The target is a Pcc1-like subunit of the KEOPS complex from Halobacteria, or possibly one domain of it.

Target sequence: MRLIGDDSMAIPNTTDSESTTTAVVTIRIPCGADGDLVIDAEKRLSRPETIDDVTIDELASIEPQLSATLITVEITVQWSTAISKEEIRDRLKDVSGLESIRRIE

Its site spans a helix, neighboring strands and adjoining loops. Acidic side chains, including D36, E42, D57, E58 and E63, lie among the nonpolar surfaces of V38, L59, I62, P64 and L66. The binder is a miniprotein of 86 residues.

Starting binder sequence: SNEPEEALRRSVQELLEFIRDNAGIDDDDELDRIIERKANELFDRLSRRFDDPTIQRQMKQQFDGIFRMYIRFRRRGKFRFFFKKQ

Structure prediction before any mutation:
Amino acid sequence: MRLIGDDSMAIPNTTDSESTTTAVVTIRIPCGADGDLVIDAEKRLSRPETIDDVTIDELASIEPQLSATLITVEITVQWSTAISKEEIRDRLKDVSGLESIRRIE
Amino acid sequence: SNEPEEALRRSVQELLEFIRDNAGIDDDDELDRIIERKANELFDRLSRRFDDPTIQRQMKQQFDGIFRMYIRFRRRGKFRFFFKKQ
């Protein structure tokens, strides 16, 4: 037990480097009763169960239309488990209103 | 014709640039007031140009949404969201 205990020399740190993703995505948000683009985007992006948290870090663009708004945002996603880039695309494609994935890092 | 959408897009861009240009104002209440005033001026200009109540309501929703987004990011201390470093 003590051989691998809480000693800082024995830190098991070989996993979860892929548990955080930065991406740039475009989301189409129909004009709705609330009208709050940020809340709508955060709600949509947070819906997958595999996502623990989403932060919108930057707005790259807003393209207003009469019935919807297209926003392109840089986001940071905290995944509940390590995730491959291919699975990242699959999970993001399931987000309601997602139009495109511009970049995944 | 997408003239109303083009005019809306240009006015929204003008608002976003106005936010960026005035983000150096230290008084948060004054900053919020002048940005809200600018958004209202832009909406009023569009409303006089496009006399369809449905279009006017849709445009109002866009300006209100952007103003709420500005408030949310100002409260989070993330004004760089509107500055866009080159």
């Amino acid at each position: 037990m003590r051989l691998i205990g809480d000693d800082s020399m024995a830190i098991p740190n070989t996993t979860d480097s892929e548990s955080t993703t930065t991406a740039v995505v475009t989301i189409r948000i129909p004009c709705g009763a609330d009208g709050d683009l940020v809340i709508d985007a955060e709600k949509r992006l947070s819906r997958p169960e595999t996502i623990d948290d989403v932060t919108i870090d930057e707005l790259a663009s807003i393209e207003p239309q009469l019935s919807a708004t297209l926003i392109t945002v840089e986001i940071t996603v905290q995944w509940s488990t390590a995730i491959s880039k291919e699975e990242i695309r699959d999970r993001l494609k399931d987000v309601s209103g997602l139009e495109s994935i511009r970049r995944i890092e | 014709s997408n003239e109303p959408e083009e005019a809306l897009r240009r006015s929204v861009q003008e608002l976003l640039e106005f936010i960026r240009d005035n983000a150096g104002i230290d008084d948060d209440d004054e900053l919020d007031r002048i940005i809200e005033r600018k958004a209202n001026e832009l909406f009023d200009r569009l409303s006089r140009r496009f006399d369809d109540p449905t279009i006017q309501r849709q445009m109002k929703q866009q300006f209100d949404g952007i103003f709420r987004m500005y408030i949310r990011f100002r409260r989070r201390g993330k004004f760089r969201f509107f500055f866009k470093k080159q």

At the outset, binder helix 1 lies along target I62, P64, Q65 and L66, while helix 3 runs from target L66 across to the target helix, forming salt bridges with D36 and E42. All structures and affinity changes here are computed predictions, not measurements. Each design is made from the best one so far, called the reference, and compared with it; swaps always refer to the binder.

The first design carries Q61E/R72M in helix 3. Binder Q61 grazes target C31 and G32, while R72 pairs with target D36 and rests against V38 and I39. Predicted affinity holds about level, and the reference stays. M72 loses the salt bridge and the I39 contact but still meets D36 and V38, and E61 grazes only C31. Methionine may be supplying much of the packing offered by arginine's hydrocarbon stem.

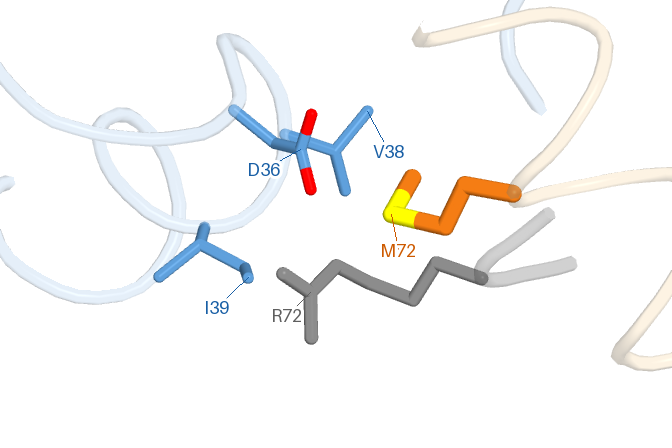
R72M beside target D36, V38 and I39, with the old side chain gray, the new one orange and target residues blue. Dashes in these pictures mark polar contacts in a single prediction; the text follows the consensus of the predictions, so the two can differ.

E5D/Q58L changes two binder residues that touch target L66. E5, in helix 1, also meets Q65 and hydrogen-bonds to the L66 backbone; Q58 approaches from helix 3. Predicted affinity falls, and neither swap is kept. The binder cannot be placed reliably, so its new contacts are unknown. Aspartate may be too short to preserve the hydrogen bond, but either swap could be responsible.

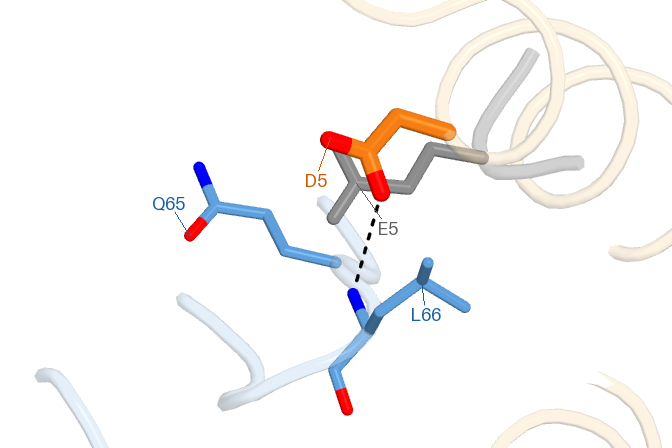
E5D with target Q65 and L66.

In E5R/L8Q, the same glutamate changes along with binder L8, which lies against target P64. The result is a fall in predicted affinity, leaving the reference in place. R5 retains L66 contact without the hydrogen bond, and Q8 has no lasting partner. The binder shifts, drawing its Q58 off L66 and bringing its F73 against target I56 and E58. Losing both a polar anchor and nonpolar cover for the proline probably unsettles helix 1.

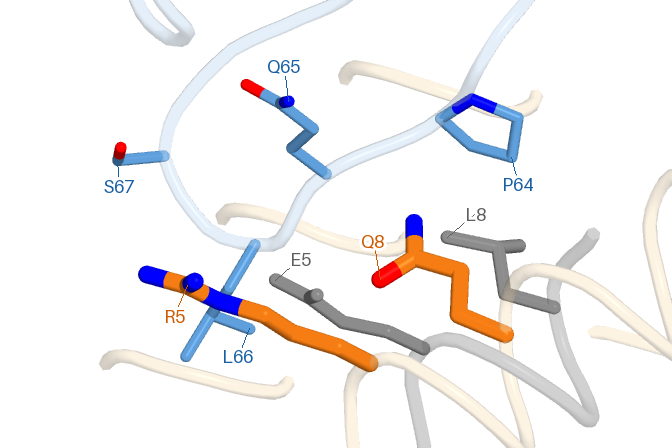
E5R/L8Q beside target P64, Q65, L66 and S67.

R9K/F73L alters both contacting helices: binder R9 rests on target P64, and F73 on target V38. Predicted affinity rises sharply, and this design becomes the reference. K9 keeps P64 and adds a salt bridge to target E63, while L73 keeps V38. In the binder's terminal loop, K78 now pairs with target D57 and F79 reaches target L59. The smaller leucine may let that loop settle closer, although the contributions of the two swaps cannot be separated.

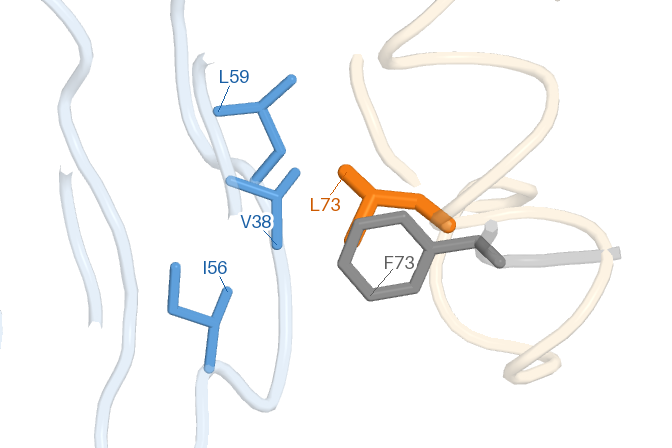
F73L among target V38, I56 and L59.

Next comes E5A/R72M/Q86A. Binder E5 holds the target's Q65–L66 loop, R72 bridges to target D36, and the terminal Q86 has no regular partner. Predicted affinity falls, so the swaps are dropped. A5 only brushes L66, M72 keeps its packing without the bridge, and A86 stays free. The binder's loop also loses its D57 bridge and the F79 contact. Since R72M was tolerated earlier, suspicion rests on E5A, though the background differs.

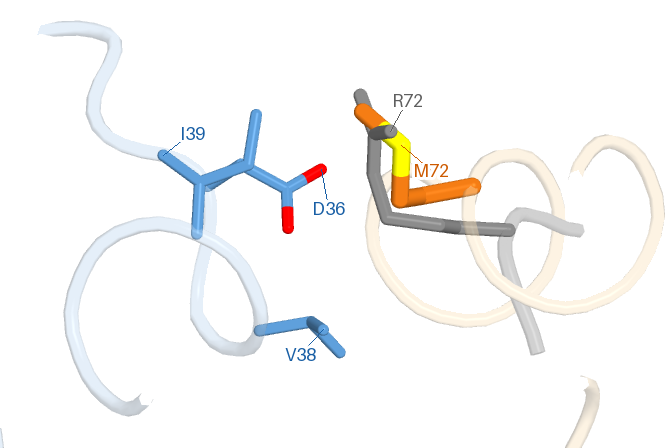
R72M against target D36, V38 and I39.

M69F/F79G/F82K replaces three binder residues that touch target L59; M69, in helix 3, also reaches L37, V38 and I62. With these swaps predicted affinity falls, and the reference stands. F69 trades I62 for target I71, while G79 and K82 make no sustained contact. Binder R72 leaves target I39, and the K78 bridge disappears. Stripping aromatic cover from L59 is a plausible cost, as is replacing flexible methionine with a rigid ring.

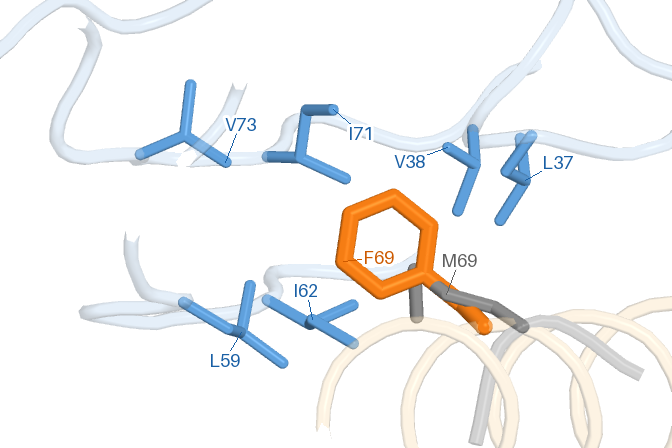
M69F among target L37, V38, L59, I62, I71 and V73.

In M59F/R68K/Q86N, the outgoing binder M59 skims target L66, R68 hydrogen-bonds to the backbone of target G35, and Q86 is unengaged. Predicted affinity rises, and all three swaps enter the reference. F59 sits against L66, as binder P4 now does, and binder F82 meets target E58. K68 only grazes target D34 and G35, and N86 remains free. Fuller enclosure of the nonpolar L66 probably outweighs the lost hydrogen bond, though no swap is tested alone.

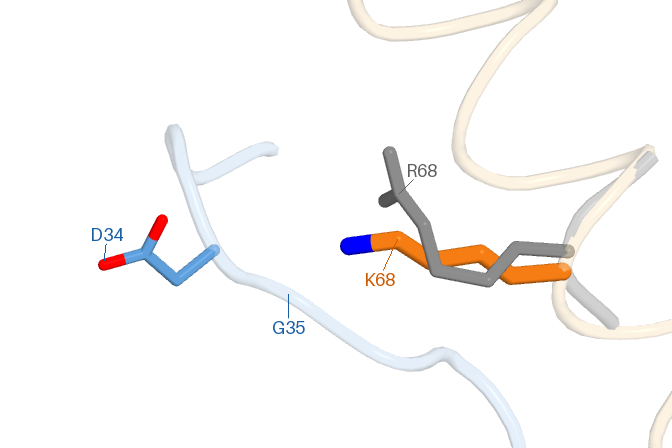
R68K near target D34 and G35.

P4L/R80K changes binder P4, which touches target L66, and the loop residue R80, which lies against target E58. Predicted affinity falls, and the pair is set aside. Both replacements keep those partners, but binder F82 loses E58. The contacts offer little explanation; proline may help shape the start of helix 1.

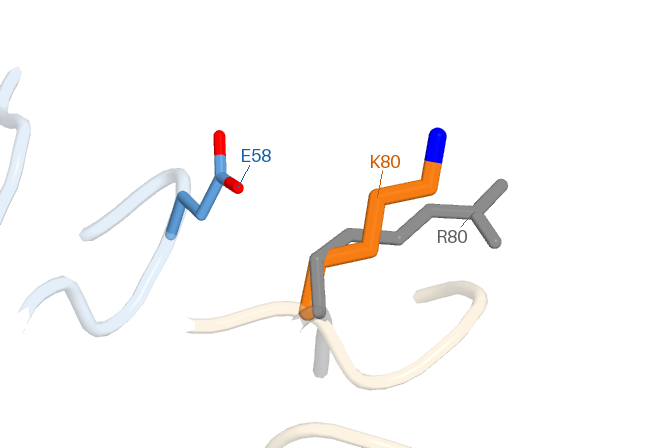
R80K beside target E58.

R57Q/Q61D makes helix 3 more negative. Binder R57 has no persistent target contact, and Q61 only skims target C31 and G32. Predicted affinity is essentially unchanged, as is the choice of reference. Q57 stays free, D61 brushes G32, and binder F82 again leaves target E58. Both positions appear peripheral, and the F82 contact seems dispensable.

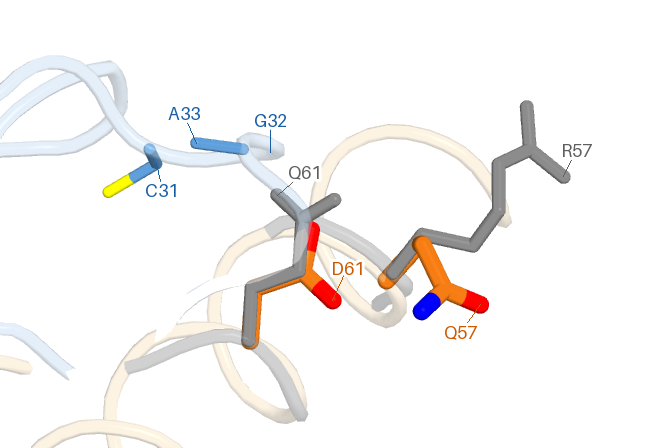
R57Q/Q61D with target C31, G32 and A33.

The next design is Q58M/Q62N/F81E. Binder Q58 touches target L66, and F81 has no stable partner. Binder Q62 lies against target C31 and P64 and hydrogen-bonds to T69 and the backbones of Q65 and A68. Here predicted affinity falls, and nothing is carried forward. N62 keeps T69 but exchanges the other contacts for a bond to the L66 backbone. M58 retains L66, and E81 is free. Asparagine, one methylene shorter, probably cannot span glutamine's network, and new packing elsewhere, such as binder L8 on L66, does not compensate.

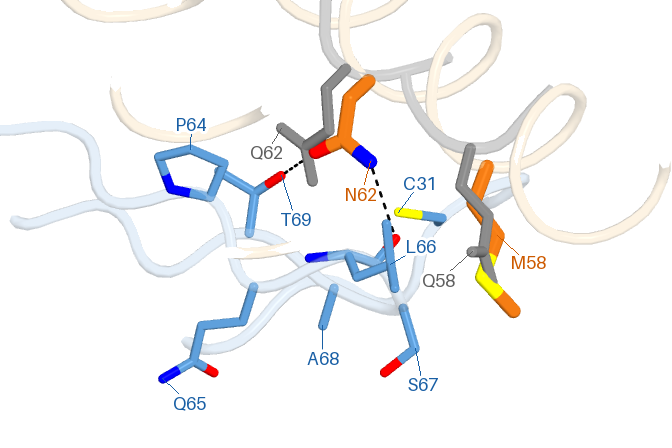
Q58M/Q62N among target C31, P64, Q65, L66, S67, A68 and T69.

E5R/L8F/K85R involves binder E5, bonded to the target L66 backbone, L8, resting on target P64, and the unengaged K85. Predicted affinity falls steeply, and the design is discarded. R5 touches only target Q65, F8 reaches P64 and L66, and R85 stays free. Binder P4 loses L66, while binder Q62 leaves P64 and gains a bond to the L66 backbone. The missing glutamate bond is again a likely cost, perhaps compounded by a bulky ring displacing its neighbors.

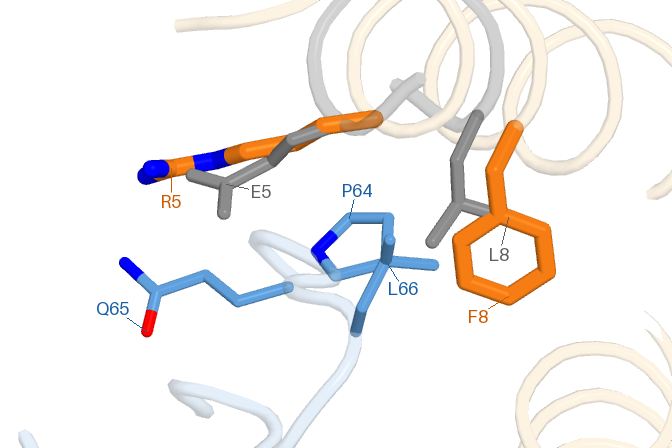
E5R/L8F beside target P64, Q65 and L66.

I66L/R76P alters helix 3, where binder I66 meets target I62 and R76 forms a salt bridge with target E42. A large fall in predicted affinity follows, and the reference is retained. L66 of the binder scarcely reaches I62, and P76 has no partner. Binder L16 also loses I62, and the loop loses its D57 bridge and F82 contact. Proline removes a positive charge and a backbone hydrogen-bond donor, so it may distort the helix, while leucine's different branching may loosen the packing.

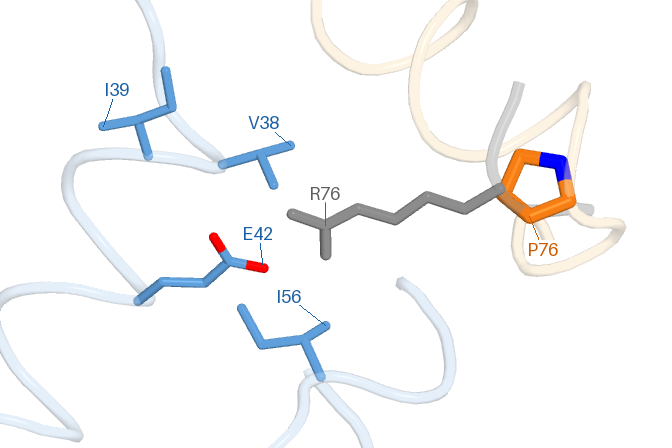
R76P with target V38, I39, E42 and I56.

In N2V/K68N, binder N2 starts in light contact with target L66, and K68 with target D34 and G35. Predicted affinity hardly moves, and the swaps are not adopted. V2 makes no lasting contact, and N68 just brushes target D36. Despite the nearby acids, a positive charge at binder position 68 seems to add little.

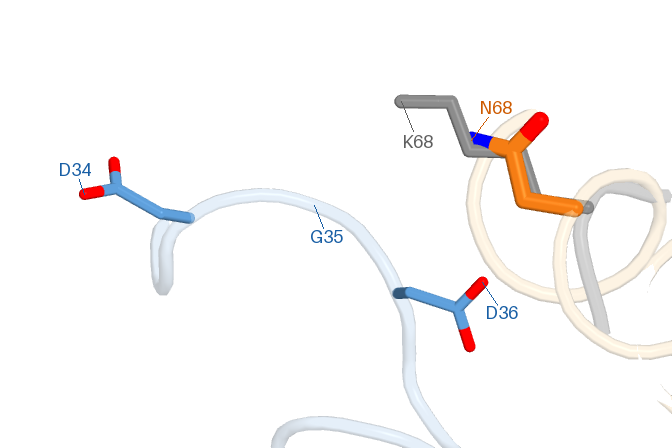
K68N near target D34, G35 and D36.

K9G/L16R changes helix 1, where binder K9 pairs with target E63 and rests on P64, and L16 covers target I62. Predicted affinity falls, leaving the reference as it is. G9 only skims P64, R16 finds no steady partner, and binder F82 leaves target E58. The loss of both a salt bridge and a hydrophobic contact is the likely reason, and glycine may also weaken the helix.

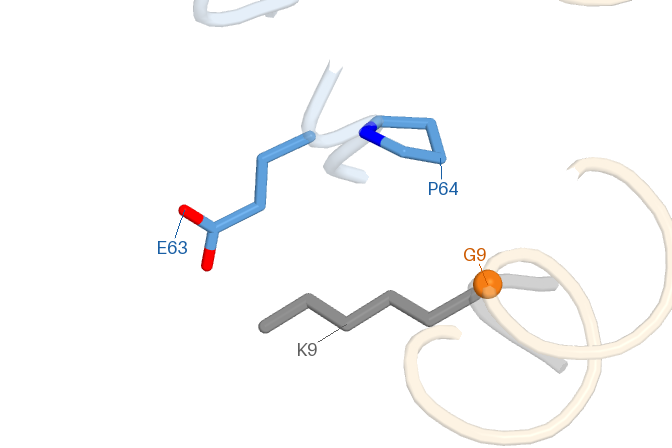
K9G beside target E63 and P64.

I66S/R76W replaces the binder isoleucine that touches target I62 and the arginine that pairs with target E42. Predicted affinity falls a long way, and neither swap survives. No dependable arrangement of the complex emerges, so any explanation rests on chemistry alone: serine offers little nonpolar surface to I62, and tryptophan cannot balance the charge of E42.

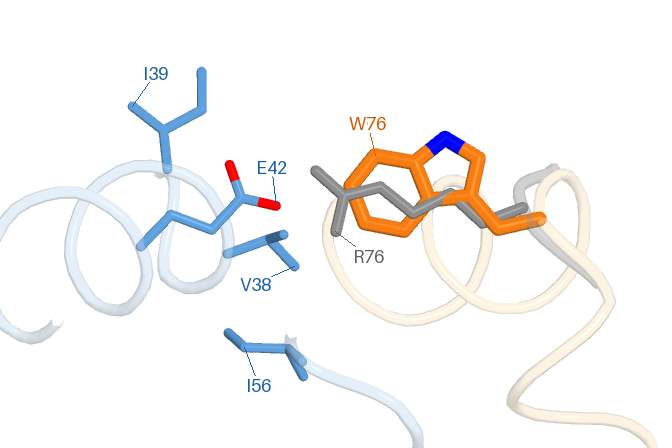
R76W with target V38, I39, E42 and I56.

P4E/R76K exchanges the binder proline beside target L66 and, again, the arginine bridging to target E42. Predicted affinity falls, and the reference remains. E4 still touches L66, and K76 keeps the bridge. Binder K78, however, trades its salt bridge with target D57 for a hydrogen bond to the I56 backbone, and binder F82 gains target L59. Arginine's particular reach may help position the loop, or the cost may lie in losing the proline.

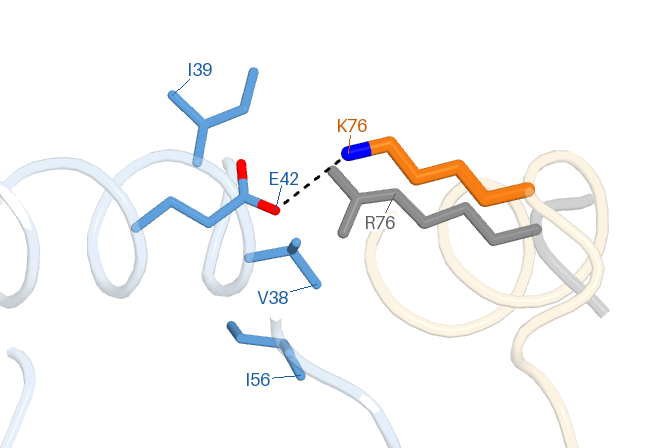
R76K with target V38, I39, E42 and I56.

N40D/Q58M/G65S combines binder N40, in helix 2 and without a target partner, Q58, against target L66, and G65, which grazes target L37. Predicted affinity stays about the same, so the reference is kept. D40 remains free, and M58 retains L66. S65 meets L37 and hydrogen-bonds to the backbone of target G35, while binder F82 leaves target E58. The new bond may merely repay the cost of displacing water. The tolerance of M58 here also points toward Q62N or F81E in the earlier fall.

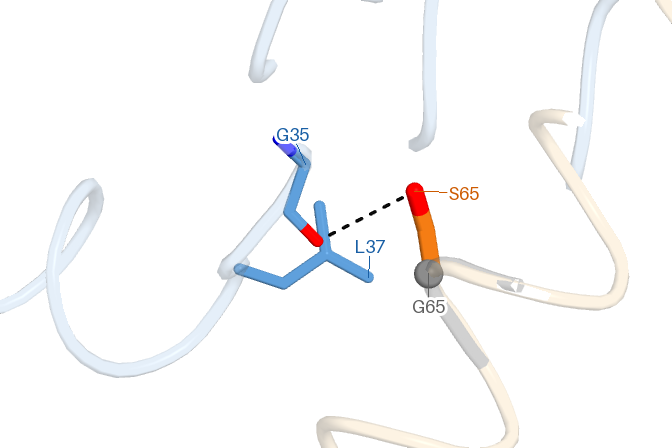
G65S beside target G35 and L37.

The best design overall is the starting binder with R9K/M59F/R68K/F73L/Q86N. Its predicted affinity is far above that of the start, and its interface is modelled with confidence.

Final binder sequence: SNEPEEALKRSVQELLEFIRDNAGIDDDDELDRIIERKANELFDRLSRRFDDPTIQRQFKQQFDGIFKMYIRLRRRGKFRFFFKKN

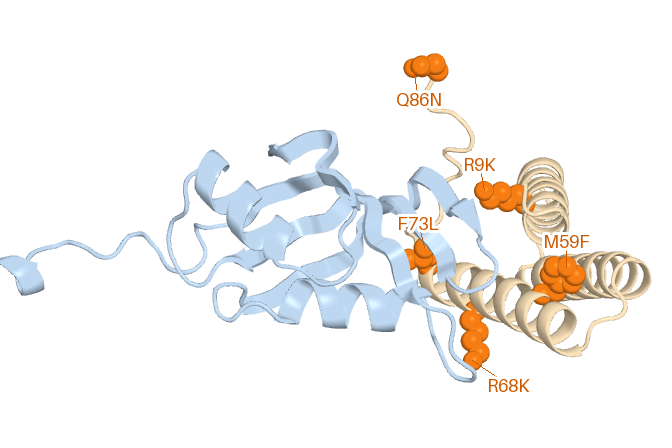
The final complex, with the target pale blue, the binder pale orange and side chains that differ from the start as orange spheres.

For this target, the predictions favor a binder that covers the nonpolar surfaces and pairs positive charges with the surrounding acids. Binder P4 and F59 flank target L66, L8 and V12 cover P64, L16 and I66 meet I62, and the flexible M69 and aliphatic L73 lie against V38. Binder K9, R76 and K78 pair with target E63, E42 and D57, respectively, while the bridge from R72 to target D36 looks less essential. The target loop around L66 appears best served by full-length hydrogen-bonding side chains, glutamate at binder position 5 and glutamine at 62.

Because the swaps come in groups, these preferences remain inferences. Binder positions 2, 40, 57, 61, 65 and 68 tolerate the changes tried, and 58 accepts methionine. The predictions disfavor designs that shorten or reverse the charge of E5, shorten Q62, replace P4 or R76, or put polar residues or glycine in place of the binder's hydrophobic contacts.